# Substitutions in an antibody Fv against a bacterial protein

The target is a bacterial polymerase nucleotidyl transferase domain-containing protein.

Target sequence: MDVRTVIDGMNRNLKLRFSDYRGVYFFGSRQRGDFQEDSDYDLVFVFDGKPDWRKEDQIRDIVYQHALEYDVIIDGKYYAQDEIEHYRTPFCEIVYKEGKFYGV

Starting heavy and light chains, each numbered sequentially: VH: EVQLVESGAEVVKPGASVKMSCKASGYTFTIQAMHWIKQTPGQGLEWIGAISTYIDRTSYTQKFKVKATLTSDKSSSTAYMQLSSLTSEDSAVYFCARPNFTTPFGMHYWGQGTSVTVSS VL: DIVMTQSPASLTVSLGQRATISCRASKSVEYSGRSYLHWYQQRPGQPPKLLIYLASTLHSGVPARFNGSGSGTDFTLNIHPVEEEDAATYYCQHSRTKPMTFGSGTKLEIK

Modelled complex:
């Protein structure tokens, strides 16, 4: 299935539920094209502020239901926009520089 | 308010096909998949399958993969189910249903049901 | 497929007493700390109506006398105190994986 199709539906659902949702970085083996068929979609979901645990549960549930609907496996992480843009960790730098961003 | 209105009762002969509809209103049709559930006195409730109304992606319980065909029409906010090669075992009430968008757990909204009777 | 086993098939309970309905999944319906198990009430001639989702969360407008509990594979619906309007068939359903499956139903009668 086309990655744009998976991401567009999920971005729409997340934006409708969370007004501070900004989009998702797609990275890892599927983005690079060196994946196995059953590989996860590596996704970093970006918000204005870091979601608290209750919000993370709600995001996780929406992402899980979407993954089930589209028959994909999603490995999702959740970050504030400034954490990614300011390279808070080496992981954030990799995601920002090498990932493909799909904004809302 | 969300409403799912199904097409009327059908009495059909064995071997025929029937196509029923589920017209949605009160929400943006493409935000949630439409599910179809069969109810019989002997087998209770069976999930037939679902259609993602955003991309028209279908999934089915294996038992129904040849029996049922799910489609949708975004312009009319209507989901359809066609049942083929009908037998008496297909006599049932068929529901359309969808989850709630913000809490997508369980079937929040249900149609009134379409009764199908296959008379031999 | 995950098979949902419901018991009893029917029960008769005196007004004001407790009704207890059991639901067992053949495989765990838990994901990320949540049990994807839901309960429905169906009165004759009506579609099913969602009562409880995620094992224990009451759907909006459902009276507090309905209570869901359990996790993983074993779940219970309790109705206390039972009222006349509770005469119906009750179904559990999982949404952990496809296909989603329902229990066989429990018919509750009030005497």
């Amino acid at each position: 299935m086309d990655v744009r199709t998976v991401i567009d539906g999920m971005n729409r659902n997340l934006k409708l539920r969370f007004s501070d949702y900004r989009g998702v970085y797609f990275f890892g083996s599927r983005q690079r094209g060196d994946f196995q068929e059953d590989s996860d979609y590596d996704l970093v979901f970006v918000f204005d502020g870091k979601p608290d645990w209750r919000k993370e549960d709600q995001i996780r549930d929406i992402v899980y239901q979407h993954a089930l609907e589209y028959d994909v496996i999603i490995d999702g992480k959740y970050y504030a926009q400034d954490e990614i843009e300011h390279y808070r960790t080496p992981f954030c730098e990799i995601v920002y520089k090498e990932g493909k961003f799909y904004g809302v | 308010e969300v409403q799912l209105v199904e097409s009327g009762a059908e009495v059909v002969k064995p071997g025929a096909s029937v196509k029923m509809s589920c017209k949605a209103s009160g929400y943006t049709f493409t935000i949630q998949a439409m599910h179809w559930i069969k109810q019989t006195p002997g087998q209770g409730l069976e999930w037939i399958g679902a259609i993602s109304t955003y991309i028209d992606r279908t999934s089915y319980t294996q038992k129904f993969k040849v029996k049922a065909t799910l489609t949708s029409d975004k312009s009319s906010s209507t989901a359809y189910m066609q049942l083929s090669s009908l037998t008496s075992e297909d006599s049932a009430v068929y529901f359309c249903a969808r989850p709630n968008f913000t809490t997508p757990f369980g079937m929040h909204y249900w149609g009134q049901g379409t009764s199908v009777t296959v008379s031999s | 497929d995950i098979v949902m086993t419901q018991s009893p098939a029917s029960l008769t309970v005196s007004l004001g007493q407790r009704a207890t309905i059991s639901c067992r999944a053949s495989k765990s319906v838990e994901y990320s700390g949540r049990s994807y198990l839901h309960w429905y009430q169906q009165r004759p001639g009506q579609p099913p109506k969602l009562l409880i989702y995620l094992a224990s969360t009451l759907h909006s407008g459902v009276p507090a006398r309905f209570n869901g509990s359990g996790s993983g594979t074993d779940f219970t619906l309790n109705i206390h105190p039972v009222e006349e309007e509770d005469a119906a068939t009750y179904y559990c359903q999982h949404s952990r994986t496809k296909p989603m499956t329902f229990g066989s139903g429990t018919k509750l009668e009030i005497k």

All structures and outcomes here are computed predictions, and none has been measured.

1. The first variant changes heavy alanine 33 to leucine and light lysine 98 to histidine. Heavy Ala33, in CDR-H1, only grazes target Glu69. Light Lys98, in CDR-L3, rests against target Leu68, hydrogen bonds to its backbone and forms a salt bridge with target Asp71. My guess, from the prediction, is that the pair greatly weakens binding. No reliable bound structure emerges. A mostly neutral histidine may forfeit the salt bridge, or leucine may crowd the interface, but their effects cannot be separated. The starting sequence remains the working design.

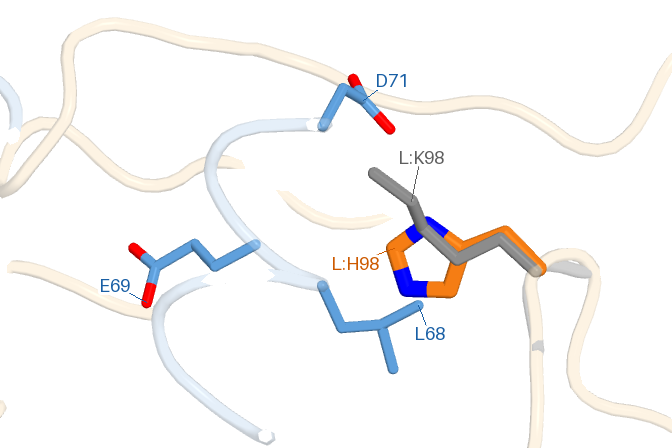
Light lysine 98 to histidine, overlaid on the earlier pose, with the old side chain gray, the new one orange and target Leu68, Glu69 and Asp71 blue. These views use one predicted model apiece and draw its polar contacts as dashes; the text counts only contacts that most of the models share.

2. Next comes heavy isoleucine 31 to phenylalanine, in CDR-H1, where the isoleucine brushes target Arg12, Asn13 and Leu16. Basically, this substitution pushes predicted binding sharply downward. The model cannot place the variant with confidence, and such faint original contacts do not explain so large a loss. Isoleucine stays.

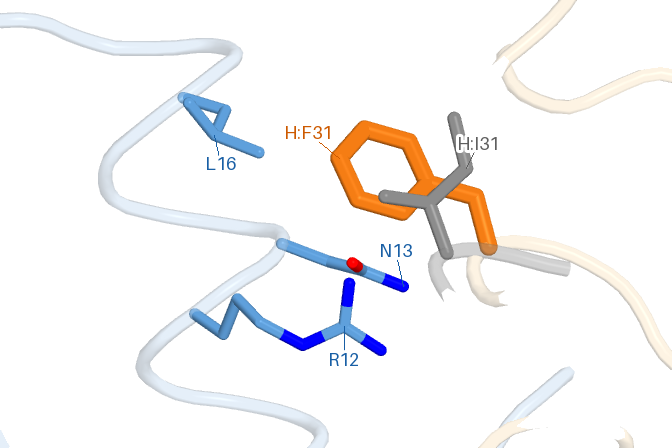
Heavy isoleucine 31 to phenylalanine, with target Arg12, Asn13 and Leu16.

3. In CDR-H3, this variant changes heavy threonine 103 to histidine. The threonine has no lasting contact with the target. Per the modelling, the substitution appears to be about neutral. Histidine finds no steady partner either, which probably explains the indifference, although heavy Ser52 loses its packing against target Glu69. The working design is unchanged.

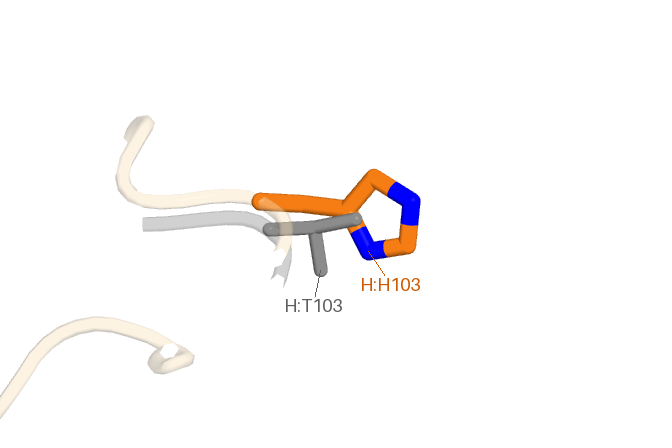
Heavy threonine 103 to histidine, with no target residue near enough to draw.

4. Heavy tyrosine 54 to aspartate is paired with light lysine 98 to arginine. The tyrosine, in CDR-H2, lies against target Gly9 and Arg12, while the lysine engages target Leu68 and Asp71. Swapping in these residues is expected to leave a far weaker binder, and neither is kept. There is no dependable pose to inspect. Since arginine preserves the positive charge, suspicion falls on trading a broad ring for a small acid, but either substitution could be responsible.

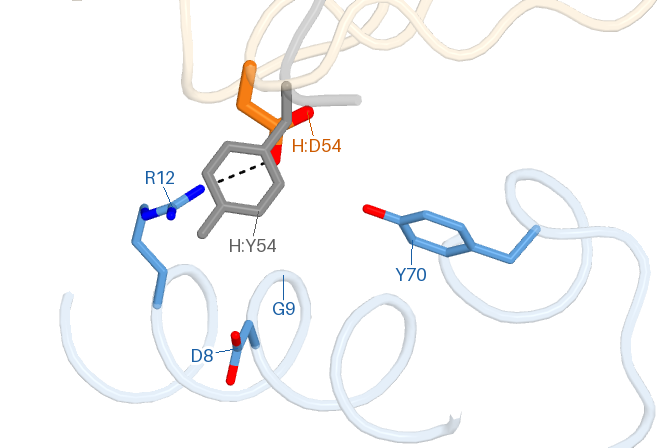
Heavy tyrosine 54 to aspartate, with target Asp8, Gly9, Arg12 and Tyr70.

5. This variant combines heavy threonine 102 to tyrosine, in CDR-H3, with light leucine 54 to arginine, in CDR-L2. The threonine leans on target Arg17, and the leucine makes no steady contact. Going by the prediction, my guess is that the pair strengthens binding. Heavy Tyr102 lies against target Arg17 and Gln58 and hydrogen bonds to the Arg17 backbone. Light Arg54 forms salt bridges with target Asp57 and Asp61, acids a helical turn apart. Nearby, heavy Phe101 gives up target Asn13 but gains a backbone hydrogen bond to target Arg17. Both the larger ring and the complementary charge plausibly help, and both enter the working design.

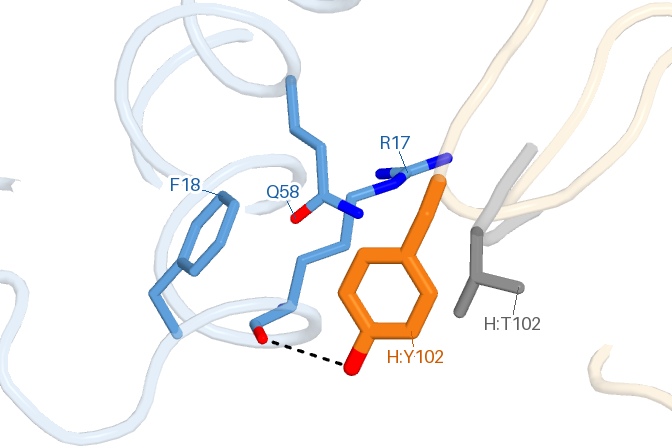
Heavy threonine 102 to tyrosine, with target Arg17, Phe18 and Gln58.

6. The next substitution is heavy isoleucine 31 to tryptophan. The isoleucine now skims target Arg12, Asn13, Leu16 and Arg17. Basically, computed binding hardly moves, so the working design stands. Tryptophan settles against target Leu16, while heavy Ser52 loses packing with target Glu69, perhaps an even trade. Tolerance of so large a ring suggests that bulk alone does not explain the phenylalanine result, though the surrounding design has changed.

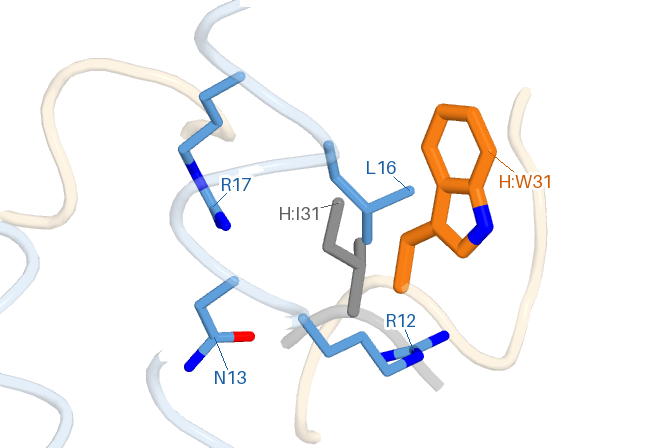
Heavy isoleucine 31 to tryptophan, with target Arg12, Asn13, Leu16 and Arg17.

7. Heavy tyrosine 54 to leucine accompanies light arginine 54 to tyrosine. The heavy residue rests on target Arg12, and the light one pairs with target Asp57 and Asp61. Per the modelling, the combination appears to compromise binding, and it is dropped. Heavy Leu54 only grazes the target, and heavy Thr30 loses its backbone hydrogen bond to target Arg12. Light Tyr54 hydrogen bonds to target Asp61 but cannot form salt bridges. Looser packing, lost charge or both probably outweigh new contacts elsewhere with target Gln65 and Leu68.

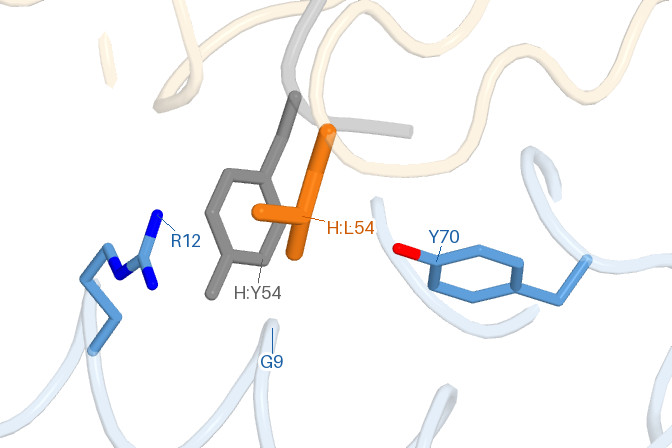
Heavy tyrosine 54 to leucine, with target Gly9, Arg12 and Tyr70.

8. In CDR-H2, the variant changes heavy arginine 57 to asparagine. The arginine lies along target Met1, Tyr70 and Asp71, forming a salt bridge with the last. Swapping in asparagine is predicted to leave a weaker binder. Only the Met1 contact survives, which suggests that this position needs reach and positive charge. Arginine is retained.

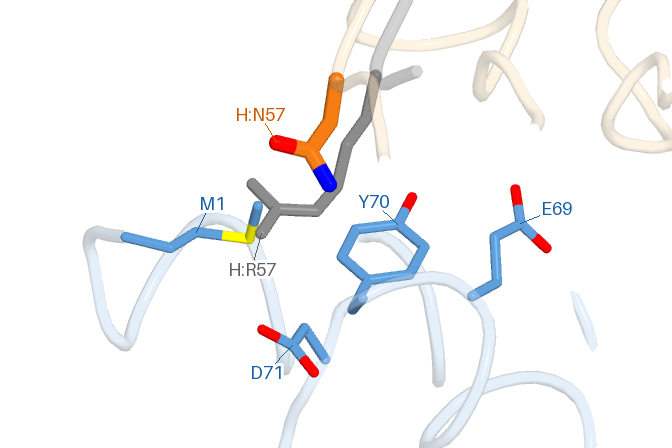
Heavy arginine 57 to asparagine, with target Met1, Glu69, Tyr70 and Asp71.

9. CDR-L1 receives light tyrosine 31 to leucine and light tyrosine 36 to lysine. Both rings press against target Tyr64, and light Tyr36 also hydrogen bonds to target Asp61. My reading of the prediction is that the pair weakens binding severely, so both tyrosines stay. No trustworthy complex is obtained. Target Tyr64 may need aromatic neighbors, but this variant cannot tell us which ring matters more.

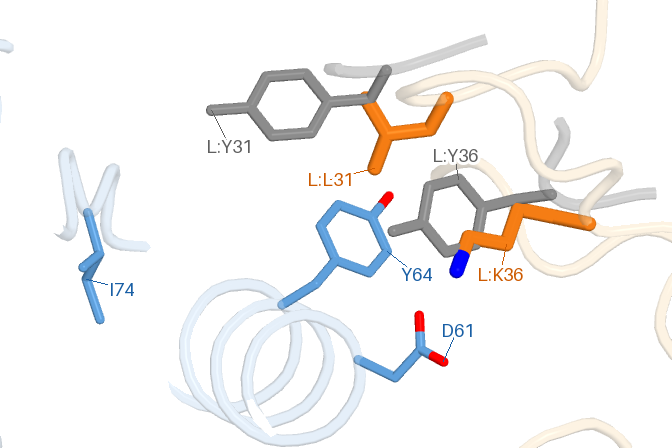
Light tyrosine 31 to leucine and tyrosine 36 to lysine, with target Asp61, Tyr64 and Ile74.

10. Here the substitutions are heavy tyrosine 54 to asparagine and heavy proline 104 to asparagine. The tyrosine contacts target Arg12, and the proline, in CDR-H3, nestles against target Asp61, Ile62 and Gln65. Basically, the pair pushes modelled binding far downward and is discarded. Heavy Asn54 hydrogen bonds to target Arg12 and Tyr70, but heavy Asn104 keeps only target Gln65. Backbone hydrogen bonds from heavy Thr30 and Phe101 vanish, as does the bridge from light Arg54 to target Asp57. New polar contacts apparently cannot replace the lost packing, and proline may also hold the loop in shape.

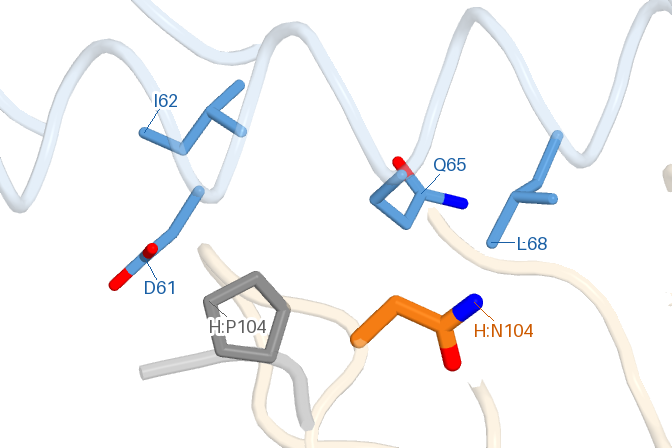
Heavy proline 104 to asparagine, with target Asp61, Ile62, Gln65 and Leu68.

11. Heavy threonine 103 to histidine is now tried on the current working design, where the threonine still lacks a steady partner. Per the modelling, it appears to boost binding, and it is carried forward. Heavy His103 fits against target Asp57 and Gln58 and hydrogen bonds to target Asp61, while light Ser32 gains a backbone hydrogen bond to target Arg60. The same substitution is neutral in variant 3. Heavy Tyr102 and light Arg54, added since, may seat the loop where histidine can reach the helix. A substitution's value can depend on its neighbors.

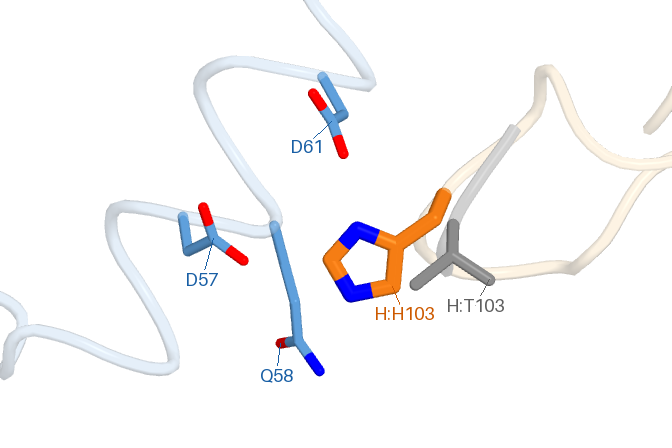
Heavy threonine 103 to histidine, with target Asp57, Gln58 and Asp61.

12. This variant changes only heavy tyrosine 54 to arginine, replacing the ring that rests on target Arg12. Swapping in arginine is expected to give a weaker binder, so tyrosine stays. The new side chain still touches Arg12 and hydrogen bonds to target Tyr70, but it brings like charges together. Repulsion may contribute. Variants carrying aspartate, leucine or asparagine here also fare worse, so the missing ring is a plausible common cause.

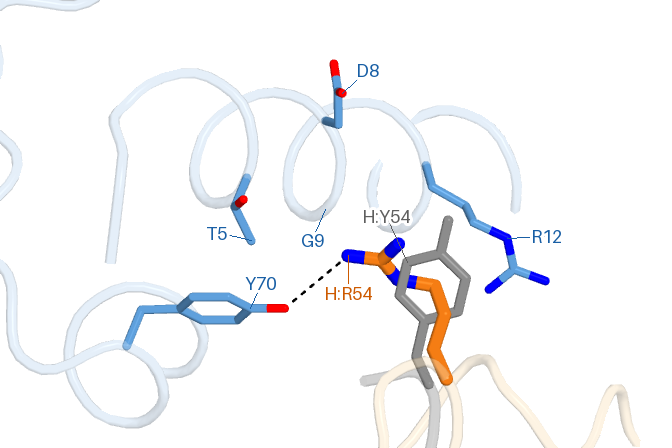
Heavy tyrosine 54 to arginine, with target Thr5, Asp8, Gly9, Arg12 and Tyr70.

13. Next is heavy phenylalanine 105 to histidine, in CDR-H3, where the phenyl ring touches target Asp61, Tyr64 and Gln65. My guess, following the model, is that this leaves binding roughly unchanged. Histidine contacts only Asp61 and hydrogen bonds to it, while light Tyr36 loses its own bond to that acid. The gain and the losses may simply cancel. The substitution is not adopted.

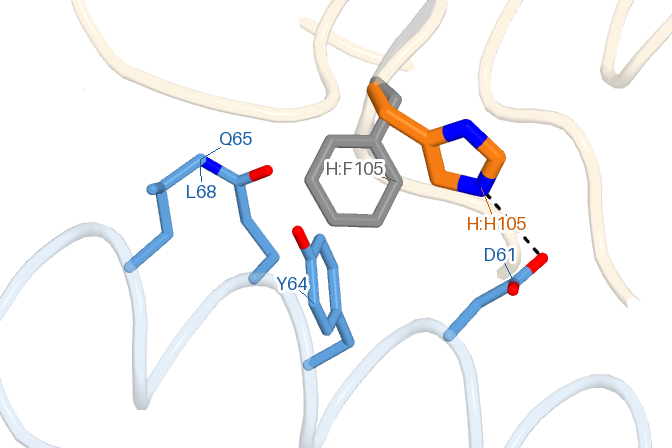
Heavy phenylalanine 105 to histidine, with target Asp61, Tyr64, Gln65 and Leu68.

14. Light tyrosine 36 to phenylalanine comes with light arginine 54 to isoleucine. The tyrosine touches target Tyr64 and hydrogen bonds to target Asp61, and the arginine bridges target Asp57 and Asp61. Basically, the pair drives predicted binding steeply downward, and neither is kept. Light Phe36 still meets Tyr64, but light Ile54 has no stable contact, and heavy Tyr102 slips from target Phe18 and Gln58. Stripping polar partners from the acidic patch is the likely cost.

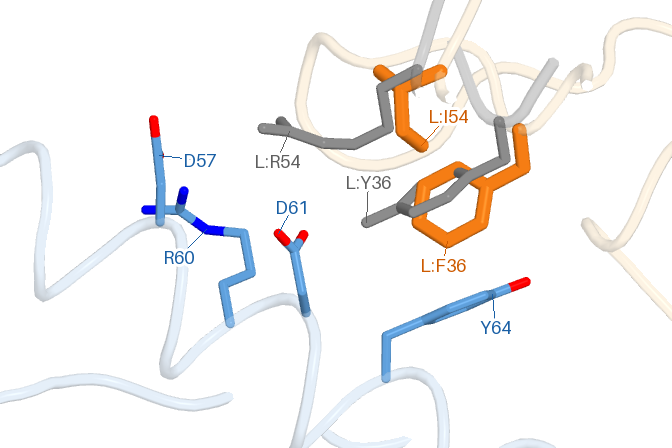
Light tyrosine 36 to phenylalanine and arginine 54 to isoleucine, with target Asp57, Arg60, Asp61 and Tyr64.

15. This variant joins heavy serine 52 to asparagine with heavy phenylalanine 105 to serine. Heavy Ser52, in CDR-H2, touches and hydrogen bonds to target Glu69, and the phenylalanine lies against target Asp61, Tyr64 and Gln65. Per the modelling, the pair appears to boost binding, and both join the working design. Heavy Asn52 keeps the Glu69 hydrogen bond, and heavy Ser105 makes one to Asp61. A small hydroxyl may suit that acid better than a phenyl ring does. Yet packing is lost, as are bonds from light Ser32 to target Arg60, so the contacts explain the gain only partly, and neither substitution earns sole credit.

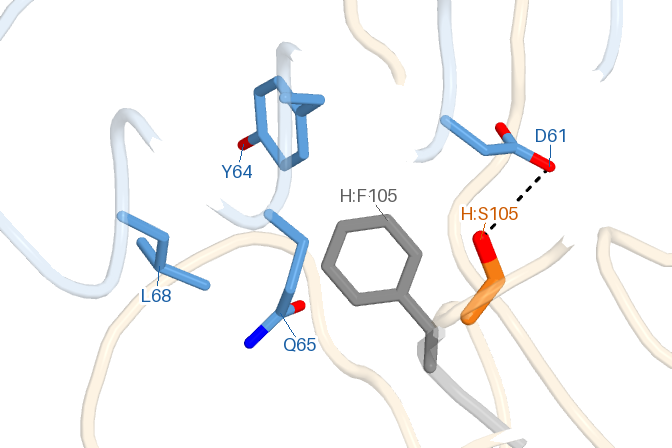
Heavy phenylalanine 105 to serine, with target Asp61, Tyr64, Gln65 and Leu68.

16. Light tyrosine 36 to phenylalanine is now made alone. In this working design, the tyrosine's only steady partner is target Tyr64. Swapping in phenylalanine is predicted to leave an about equally good binder, and tyrosine is retained. The ring contact persists, though heavy Ser105 loses its hydrogen bond to target Asp61. The tyrosine hydroxyl seems dispensable here. That points toward the loss of light Arg54 as the problem in variant 14, with the caveat that light Tyr36 also has a hydrogen bond to lose in that setting.

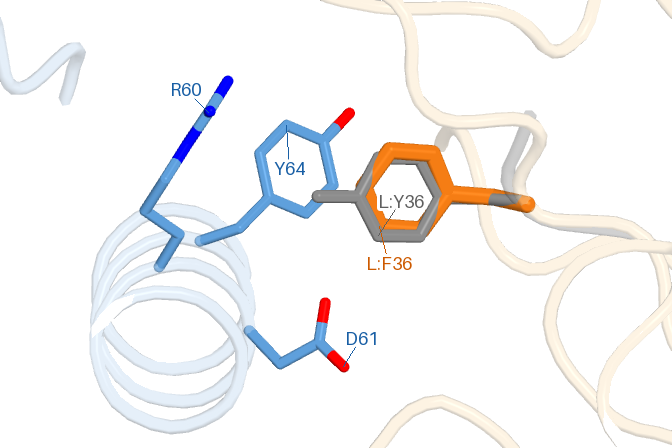
Light tyrosine 36 to phenylalanine, with target Arg60, Asp61 and Tyr64.

The best design overall is variant 15, which has a confidently modelled interface and is predicted to bind far better than the start. It carries heavy Asn52, Tyr102, His103 and Ser105, together with light Arg54.

Final sequences: VH: EVQLVESGAEVVKPGASVKMSCKASGYTFTIQAMHWIKQTPGQGLEWIGAINTYIDRTSYTQKFKVKATLTSDKSSSTAYMQLSSLTSEDSAVYFCARPNFYHPSGMHYWGQGTSVTVSS VL: DIVMTQSPASLTVSLGQRATISCRASKSVEYSGRSYLHWYQQRPGQPPKLLIYRASTLHSGVPARFNGSGSGTDFTLNIHPVEEEDAATYYCQHSRTKPMTFGSGTKLEIK

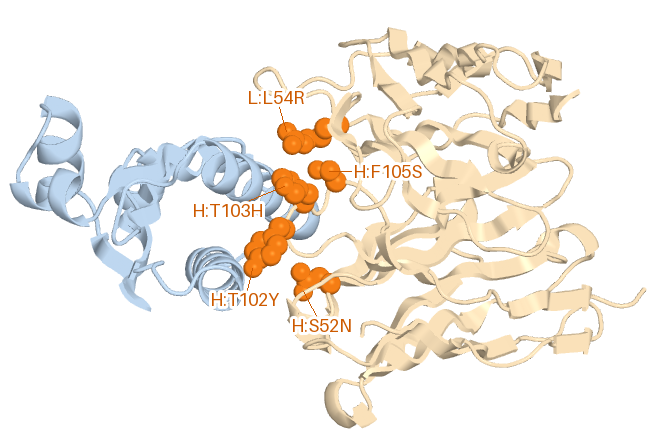
The whole final complex, with the target pale blue, the binder pale orange and side chains that differ from the start as orange spheres.

The predictions favor positive charge and hydrogen bond donors around target Asp57 and Asp61, supplied by light Arg34 and Arg54 and heavy His103 and Ser105. They also favor long, positive side chains at target Asp71, where heavy Arg57 and light Lys98 form salt bridges. Beside these, heavy position 52 offers a compact polar partner to target Glu69.

Rings provide much of the favored packing. Heavy Tyr54 covers target Gly9 and Arg12, heavy Phe101 and Tyr102 meet target Arg17, and heavy Pro104 fits against target Ile62 and Gln65. Light Tyr31 and Tyr36 engage target Tyr64, with phenylalanine an acceptable alternative at light position 36.

The predictions argue against shortening and neutralizing heavy Arg57, placing arginine at heavy position 54, or putting phenylalanine at heavy position 31. Less certainly, because the evidence comes from paired substitutions, they discourage replacing light Arg54, light Lys98 or heavy Pro104, enlarging heavy Ala33, or removing the aromatic rings beside target Tyr64.